Biochemist: The target is deoxyuridine 5'-triphosphate nucleotidohydrolase from Parvibaculum lavamentivorans, an enzyme that hydrolyses dUTP.

Its sequence is: MNPLIDVRVQRLPHSDGLPLPRYETSGAAGMDLIAALPEGEPMVLAPGERAMVPTGLAIALPQGFEAQVRPRSGLAAKNGVTVLNSPGTVDCDYRGEVKVILINHGADAFTIERGTRIAQMVVSPVTQARFEEVETLDETARGAGGFGSTGTKGR

The starting design, an 89-residue minibinder, is: GERERLERLKERLLRSIEAARREFAARGGGLAELVRRFAEREMERARERFDGQRFADVRAARRSVESMEKAFLEYARKFAEREARRRRQ

Modelled complex:
Amino acid sequence: MNPLIDVRVQRLPHSDGLPLPRYETSGAAGMDLIAALPEGEPMVLAPGERAMVPTGLAIALPQGFEAQVRPRSGLAAKNGVTVLNSPGTVDCDYRGEVKVILINHGADAFTIERGTRIAQMVVSPVTQARFEEVETLDETARGAGGFGSTGTKGR
Amino acid sequence: GERERLERLKERLLRSIEAARREFAARGGGLAELVRRFAEREMERARERFDGQRFADVRAARRSVESMEKAFLEYARKFAEREARRRRQ
Repeated sequence: MNPLIDVRVQRLPHSDGLPLPRYETSGAAGMDLIAALPEGEPMVLAPGERAMVPTGLAIALPQGFEAQVRPRSGLAAKNGVTVLNSPGTVDCDYRGEVKVILINHGADAFTIERGTRIAQMVVSPVTQARFEEVETLDETARGAGGFGSTGTKGR
Repeated sequence: GERERLERLKERLLRSIEAARREFAARGGGLAELVRRFAEREMERARERFDGQRFADVRAARRSVESMEKAFLEYARKFAEREARRRRQ
């Protein structure tokens, strides 16, 4: 079993009647987010178009955690639809509605209806950095040799 | 030229959204209001799409219009079928 933390969730009125996100298996890393569009009022996303899609949920993560809004692999593979700003970070002190910025990289229009599973949410611990300013950095074997210094095979 | 062809595609798309609205409106009732709001929103988005001139070329714009027209028509028919089923119950 993956460890669990408590995340408070507020249902906004337009989410009424939709299921809350849940893990589909005990090993799942994320929970599907569901479009909270009005009944009978879909959003048709043209090729190349982006849109902000409401989930009707606001969450309160405990200190030290973030939520990431990530694409669903099925939408990406089948439709070319992904989350534009993936991973979309939700800070622990954000109390606004979680919205998903979808983009259609596919060749066909994609229709989003109330109840469509549009993204997944992954809850993850996060560490803040405190900078310690120095005049120079220690040397390493890699040094300043980024950008594929270890070649194109693997890491 | 290319601007003129893009303008014609824009107008074609707006007409297709309106055609979908009319197909639904014949059903009456609350369905007509839902379709009206949908059509108004999609017309505004269509105008923004074309006013922004974000297409790689006219062929890409044409394919986008064709795909959108199909999506609007398919949704219109799907919604009409749902409504007919509800009336039988």

Where is the site?

Structural biologist: It centres on an exposed strand carrying target Val44, flanked by Pro42, Ala46 and Pro47, with acidic Glu41, Glu49 and Glu113 around them. The binder covers it with helices 2 and 3. Every structure and outcome here is computed rather than measured.

Biochemist: What happens with Glu42Gln/Glu83Asp?

Structural biologist: The pair is predicted to stabilize the complex, making this candidate the incumbent, the design that subsequent changes build on. On helix 2, Glu42 hydrogen-bonds to the backbone of target Val44, whereas Gln42 only grazes that strand. Position 83 has no lasting contact either way. Binder Arg45 gains packing against target Glu49, while binder Arg82 loses its salt bridge to target Glu113. These contacts don't readily explain the gain.

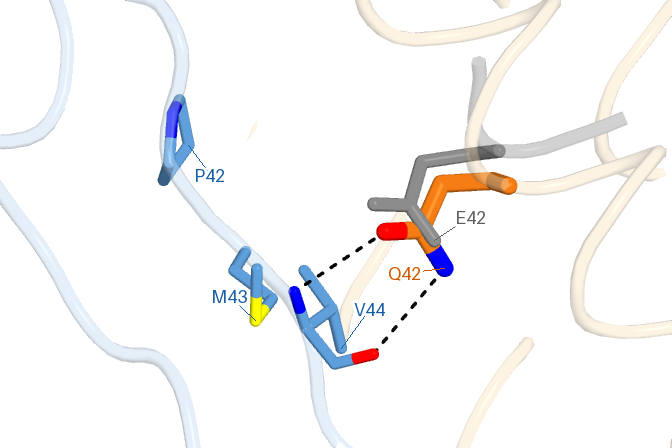
Glu42Gln beside target Pro42, Met43 and Val44, with the old side chain gray, the new one orange and target residues blue. In every panel, a dashed line is a polar contact in that particular model; only those that persist from model to model count as bonds in the text.

Biochemist: And Leu34Arg, on helix 2?

Structural biologist: The modelled interaction gets stronger, and the change is kept. Both side chains rest against target Glu41, and binder Arg82 regains its salt bridge. A positive charge probably suits this acidic loop better than leucine does.

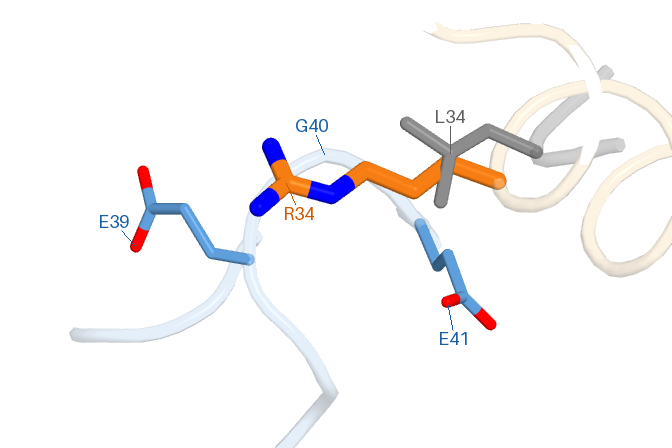
Leu34Arg with target Glu39, Gly40 and Glu41.

Biochemist: How does Ala71Val fare on helix 3?

Structural biologist: It is expected to hurt, so alanine stays. Valine presses against target Val44, which alanine only brushes, but binder Arg82's salt bridge disappears. The branched side chain may crowd a close fit.

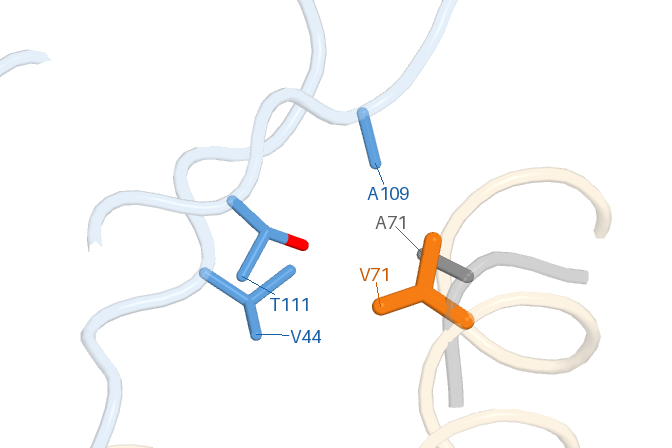
Ala71Val with target Val44, Ala109 and Thr111.

Biochemist: What about Arg37Ala/Phe72Asn?

Structural biologist: The predicted effect is strongly negative, and the candidate cannot be reliably placed on the target. In the incumbent, which stands, Arg37 forms a salt bridge with target Glu41 and Phe72 covers target Val44. Losing either the charge or the hydrophobic cover could be responsible.

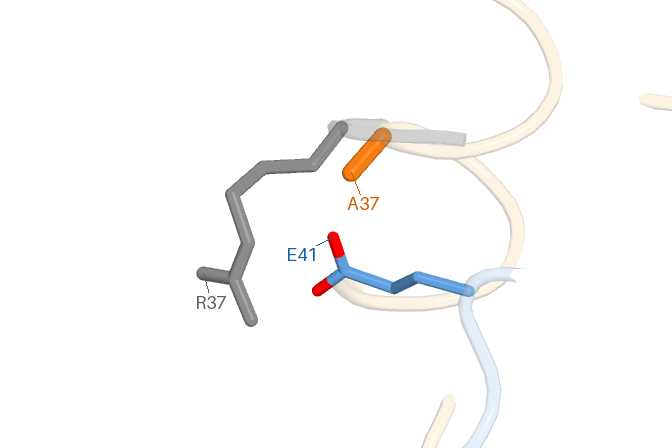
Arg37Ala with target Glu41.

Biochemist: What does Gln42Leu/Arg45Phe do?

Structural biologist: It is predicted to destabilize the complex and is dropped. In the current incumbent, both Gln42 and Arg45 hydrogen-bond to the backbone of target Val44, and Arg45 pairs with target Glu49. Hydrophobic side chains can do neither. The binder shifts, with Phe45 against target Ala46 and Pro47, Leu42 lacking a steady partner, and binder Arg41 taking over Arg45's polar contacts.

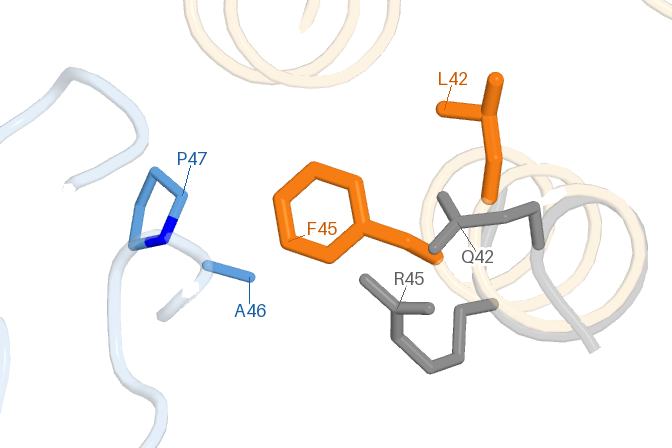
Gln42Leu/Arg45Phe with target Ala46 and Pro47, the old binder overlaid on the candidate's pose.

Biochemist: And Arg41Glu?

Structural biologist: The modelled interaction gets weaker, so arginine remains. Binder Arg41, on helix 2, forms a salt bridge with target Glu41. The replacement holds no contact, plausibly because like charges now face each other.

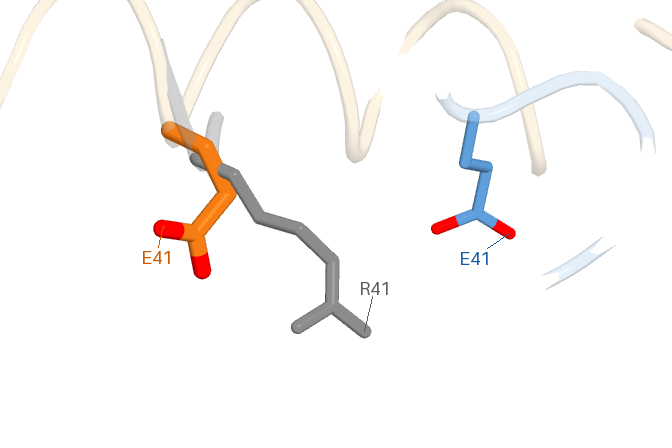
Binder change Arg41Glu with target Glu41.

Biochemist: What comes of Gln42Phe/Arg45Met?

Structural biologist: This candidate is expected to be a much weaker binder and is set aside. No dependable arrangement emerges. Again, neither new side chain can supply the hydrogen bonds to target Val44 or the charge for target Glu49, which may explain it.

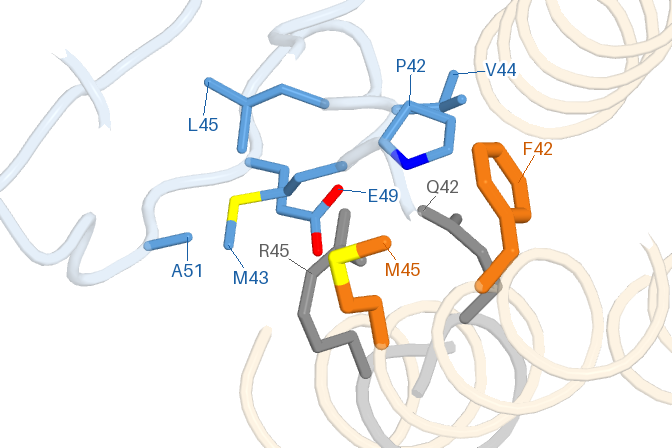
Gln42Phe/Arg45Met overlaid on the incumbent's pose, with target Pro42, Met43, Val44 and Glu49.

Biochemist: How about Arg49Lys/Tyr75Glu?

Structural biologist: The pair is expected to hurt badly, leaving the docking uncertain, and the incumbent holds. Binder Arg49 hydrogen-bonds to the backbone of target Pro47, and Tyr75, on helix 3, lies against target Pro42. Trading that ring for an acid near an acidic loop looks costly, but lysine's shorter reach could also matter.

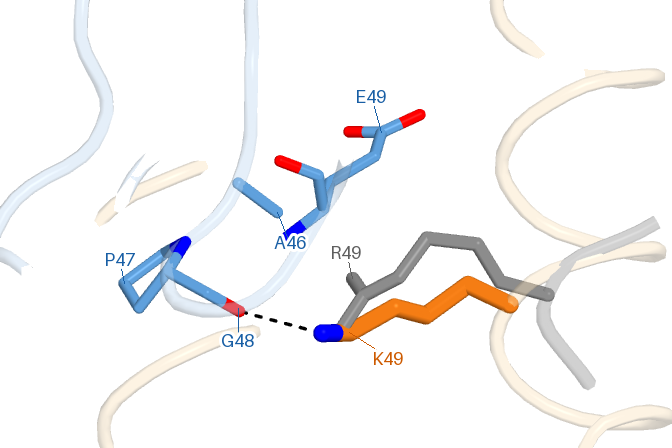
Arg49Lys with target Ala46, Pro47, Gly48 and Glu49.

Biochemist: And Arg41Tyr/Ser67Glu?

Structural biologist: It is predicted to destabilize the complex severely and is discarded, with no trustworthy placement. Binder Arg41's charge goes, as does the small Ser67, which touches target Pro47 and hydrogen-bonds to the backbone of target Ala109. Glutamate might crowd that spot or repel target Asp108, though the two changes can't be separated.

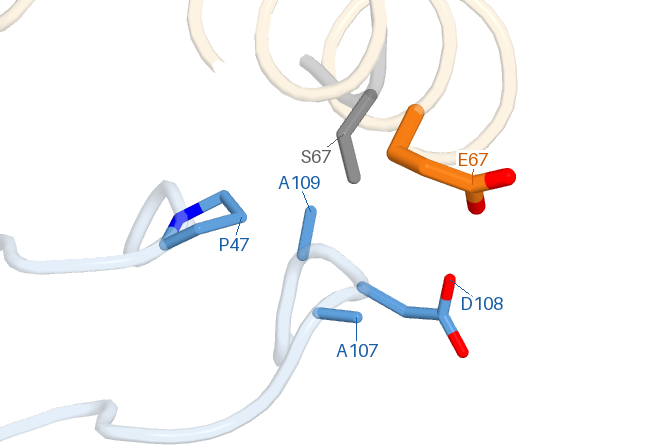
Ser67Glu with target Pro47, Ala107, Asp108 and Ala109.

Biochemist: What about Arg41Lys?

Structural biologist: The predicted effect is about neutral, and the incumbent keeps arginine. Lysine preserves the salt bridge to target Glu41. Taken with the glutamate result, this suggests that charge matters more here than exact shape.

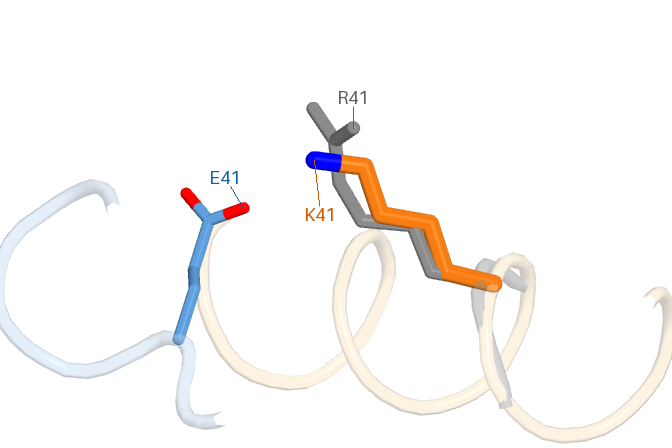
Binder change Arg41Lys with target Glu41.

Biochemist: What does Arg49Trp do on helix 2?

Structural biologist: It is expected to help, giving a new incumbent. Tryptophan retains the hydrogen bond to target Pro47's backbone and the contact with target Glu49, and adds packing on target Ala46. Its ring seems to offer both a donor and a broad nonpolar face. Binder Arg45 and Ala71 also settle against target Met43 and Val44 respectively, although binder Arg82's salt bridge goes.

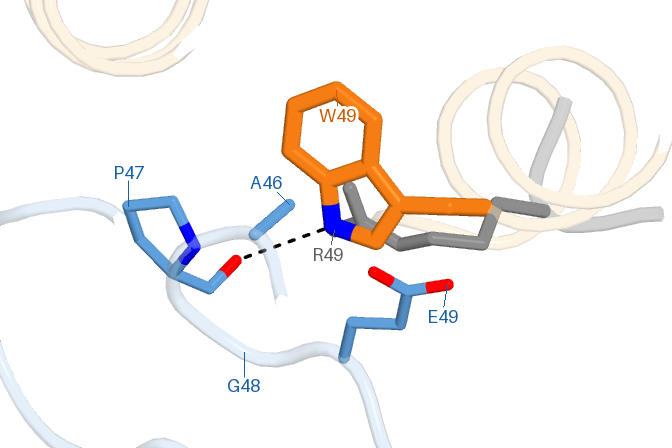
Arg49Trp with target Ala46, Pro47, Gly48 and Glu49.

Biochemist: And Ser64Ala, on helix 3?

Structural biologist: The predicted effect is negative, so serine stays. Both residues touch target Pro47, leaving no clear local explanation. Farther away, binder Arg37 gives up its salt bridge with target Glu41 to binder Arg34, and binder Phe38 moves from target Val44 toward that glutamate.

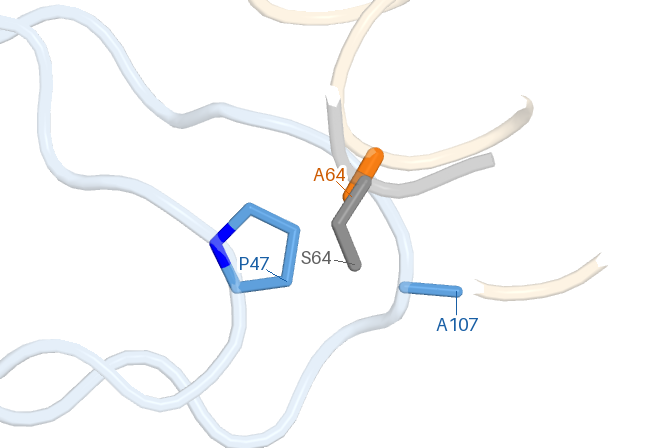
Ser64Ala with target Pro47 and Ala107.

Biochemist: How does Arg45Ala/Ser67Ala fare?

Structural biologist: The modelled interaction gets far weaker, without a convincing bound arrangement, and neither change is kept. Alanines cannot make the side-chain hydrogen bonds to the backbone of target Val44 and Ala109, or the salt bridge to target Glu49. Both helices probably lose an anchor.

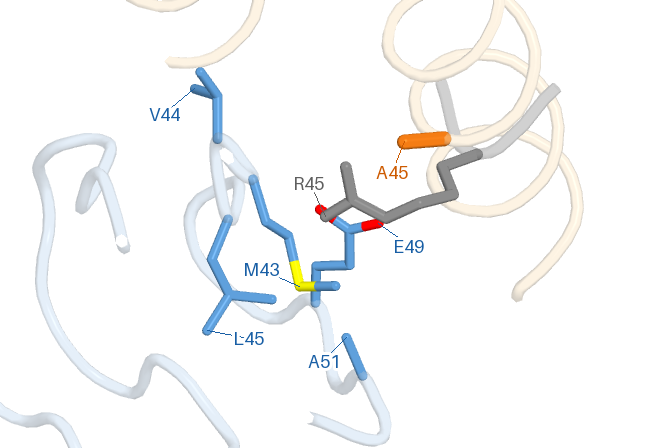
Arg45Ala overlaid on the incumbent's pose, with target Met43, Val44 and Glu49.

Biochemist: What about Arg34Asp/Arg45Val?

Structural biologist: That is expected to be a far weaker binder, with no settled position, so the incumbent stands. Aspartate brings negative charge to where binder Arg34 meets target Glu39 and Glu41, and valine lacks Arg45's reach and polar tip. Either could be the cause.

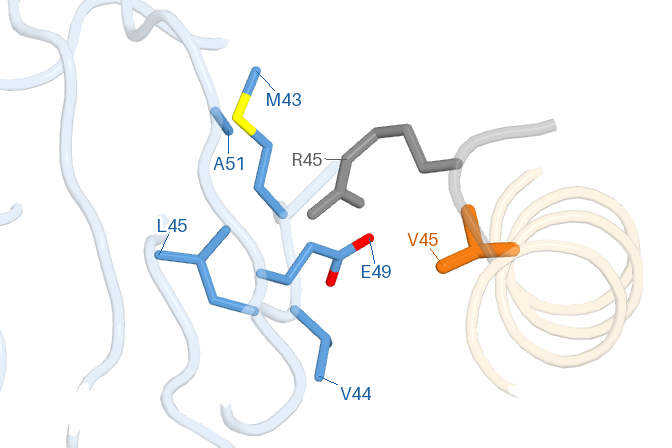
Arg45Val with target Met43, Val44 and Glu49.

Biochemist: And Arg45Gly/Arg82Ile?

Structural biologist: The pair is predicted to destabilize the complex greatly and is dropped, its placement unresolved. Binder Arg82 now only skims target Glu39 and Gly40, so I suspect the loss of Arg45's contacts, perhaps with glycine loosening helix 2. Neither change is isolated, though.

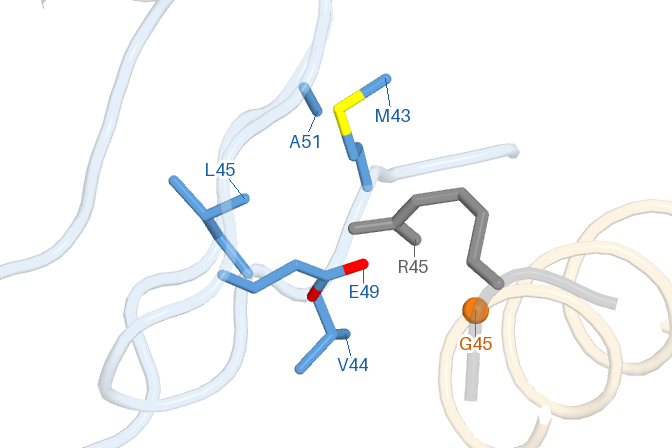
Arg45Gly overlaid on the incumbent's pose, with target Met43, Val44 and Glu49.

Biochemist: What comes of Ala20Ile/Arg59Glu?

Structural biologist: The predicted effect is positive, and both changes are carried forward. Position 20 on helix 1 and position 59 on helix 3 make no persistent target contact, before or after. An effect on the binder's own fold is possible, but the contacts offer no explanation.

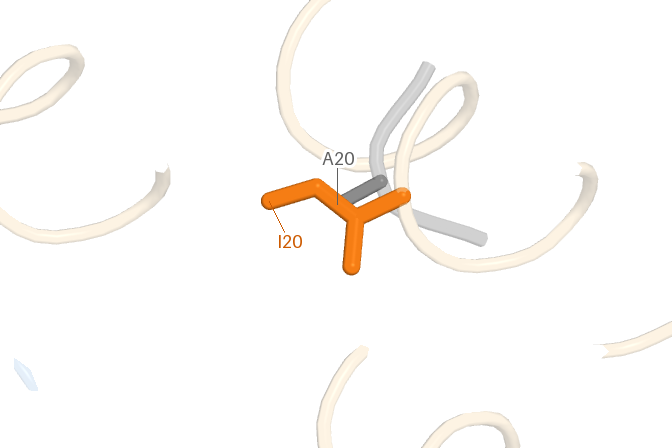
Ala20Ile, with no target residue near enough to draw.

Biochemist: How about Ser67Asn?

Structural biologist: It is expected to hurt greatly, so serine is retained. Ser67 fits against target Asp108 while hydrogen-bonding to target Ala109's backbone; with asparagine, the binder has no reliable placement. Since asparagine is also polar, size or geometry is the likely problem.

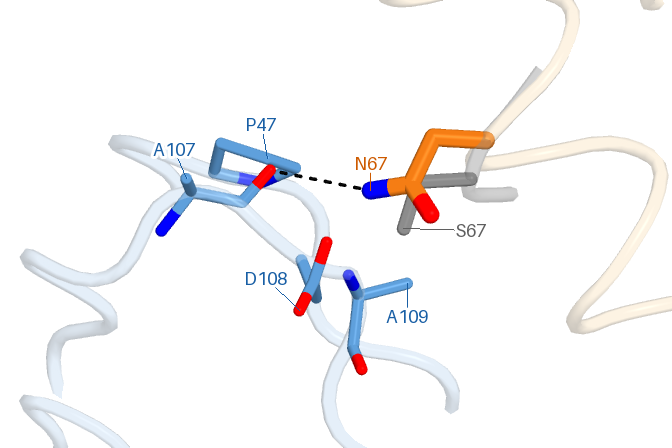
Ser67Asn with target Pro47, Ala107, Asp108 and Ala109.

Biochemist: And Phe38Tyr/Arg45Lys?

Structural biologist: The modelled interaction gets weaker, and the incumbent stays. Lysine keeps the bonds to target Val44 and Glu49 but loses the packing on target Met43. Tyrosine gains a hydrogen bond to target Pro42's backbone but leaves target Val44. Binder Arg37's salt bridge and Gln42's hydrogen bond also go, so the losses may outweigh the new contacts.

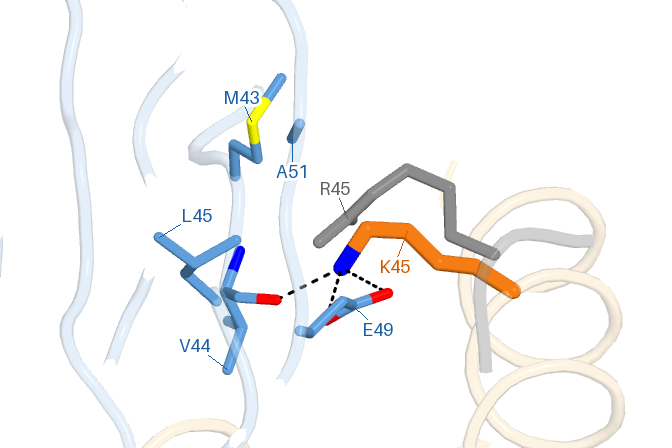
Arg45Lys with target Met43, Val44 and Glu49.

Biochemist: Which design comes out best overall?

Structural biologist: The one carrying Ala20Ile/Leu34Arg/Glu42Gln/Arg49Trp/Arg59Glu/Glu83Asp. It is expected to be a much stronger binder than the start, and its interface is predicted with confidence.

Its sequence is: GERERLERLKERLLRSIEAIRREFAARGGGLAERVRRFAERQMERAREWFDGQRFADVEAARRSVESMEKAFLEYARKFAERDARRRRQ

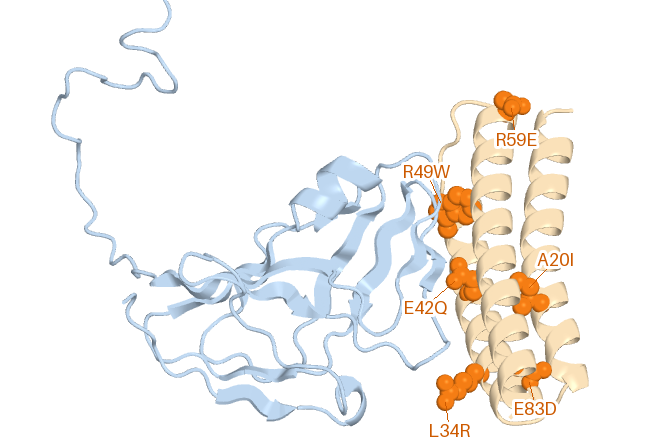
The whole final complex, with the target pale blue, the binder pale orange and side chains that differ from the start as orange spheres.

Biochemist: So what does this target want from a binder?

Structural biologist: The predictions favor hydrogen bonds to its exposed backbone, surrounded by nonpolar packing and positive charge. On helix 2, Gln42 and Arg45 bond to target Val44, with Arg45 also pairing with target Glu49, while Trp49 bonds to target Pro47 and covers target Ala46. Arginines at binder positions 34, 37 and 41 face target Glu41, and lysine serves about equally at 41.

Binder Phe38, Met68, Phe72 and Tyr75 cover the patch around target Pro42 and Val44, though none is changed alone. Where helix 3 comes close, the predictions favor small residues: serine at 64 and especially 67, and alanine at 71.

They argue against an acid at binder position 41 and extra bulk at 67 or 71. Replacing Arg45 also looks risky: every candidate that does so is predicted to be weaker, although each carries a second change.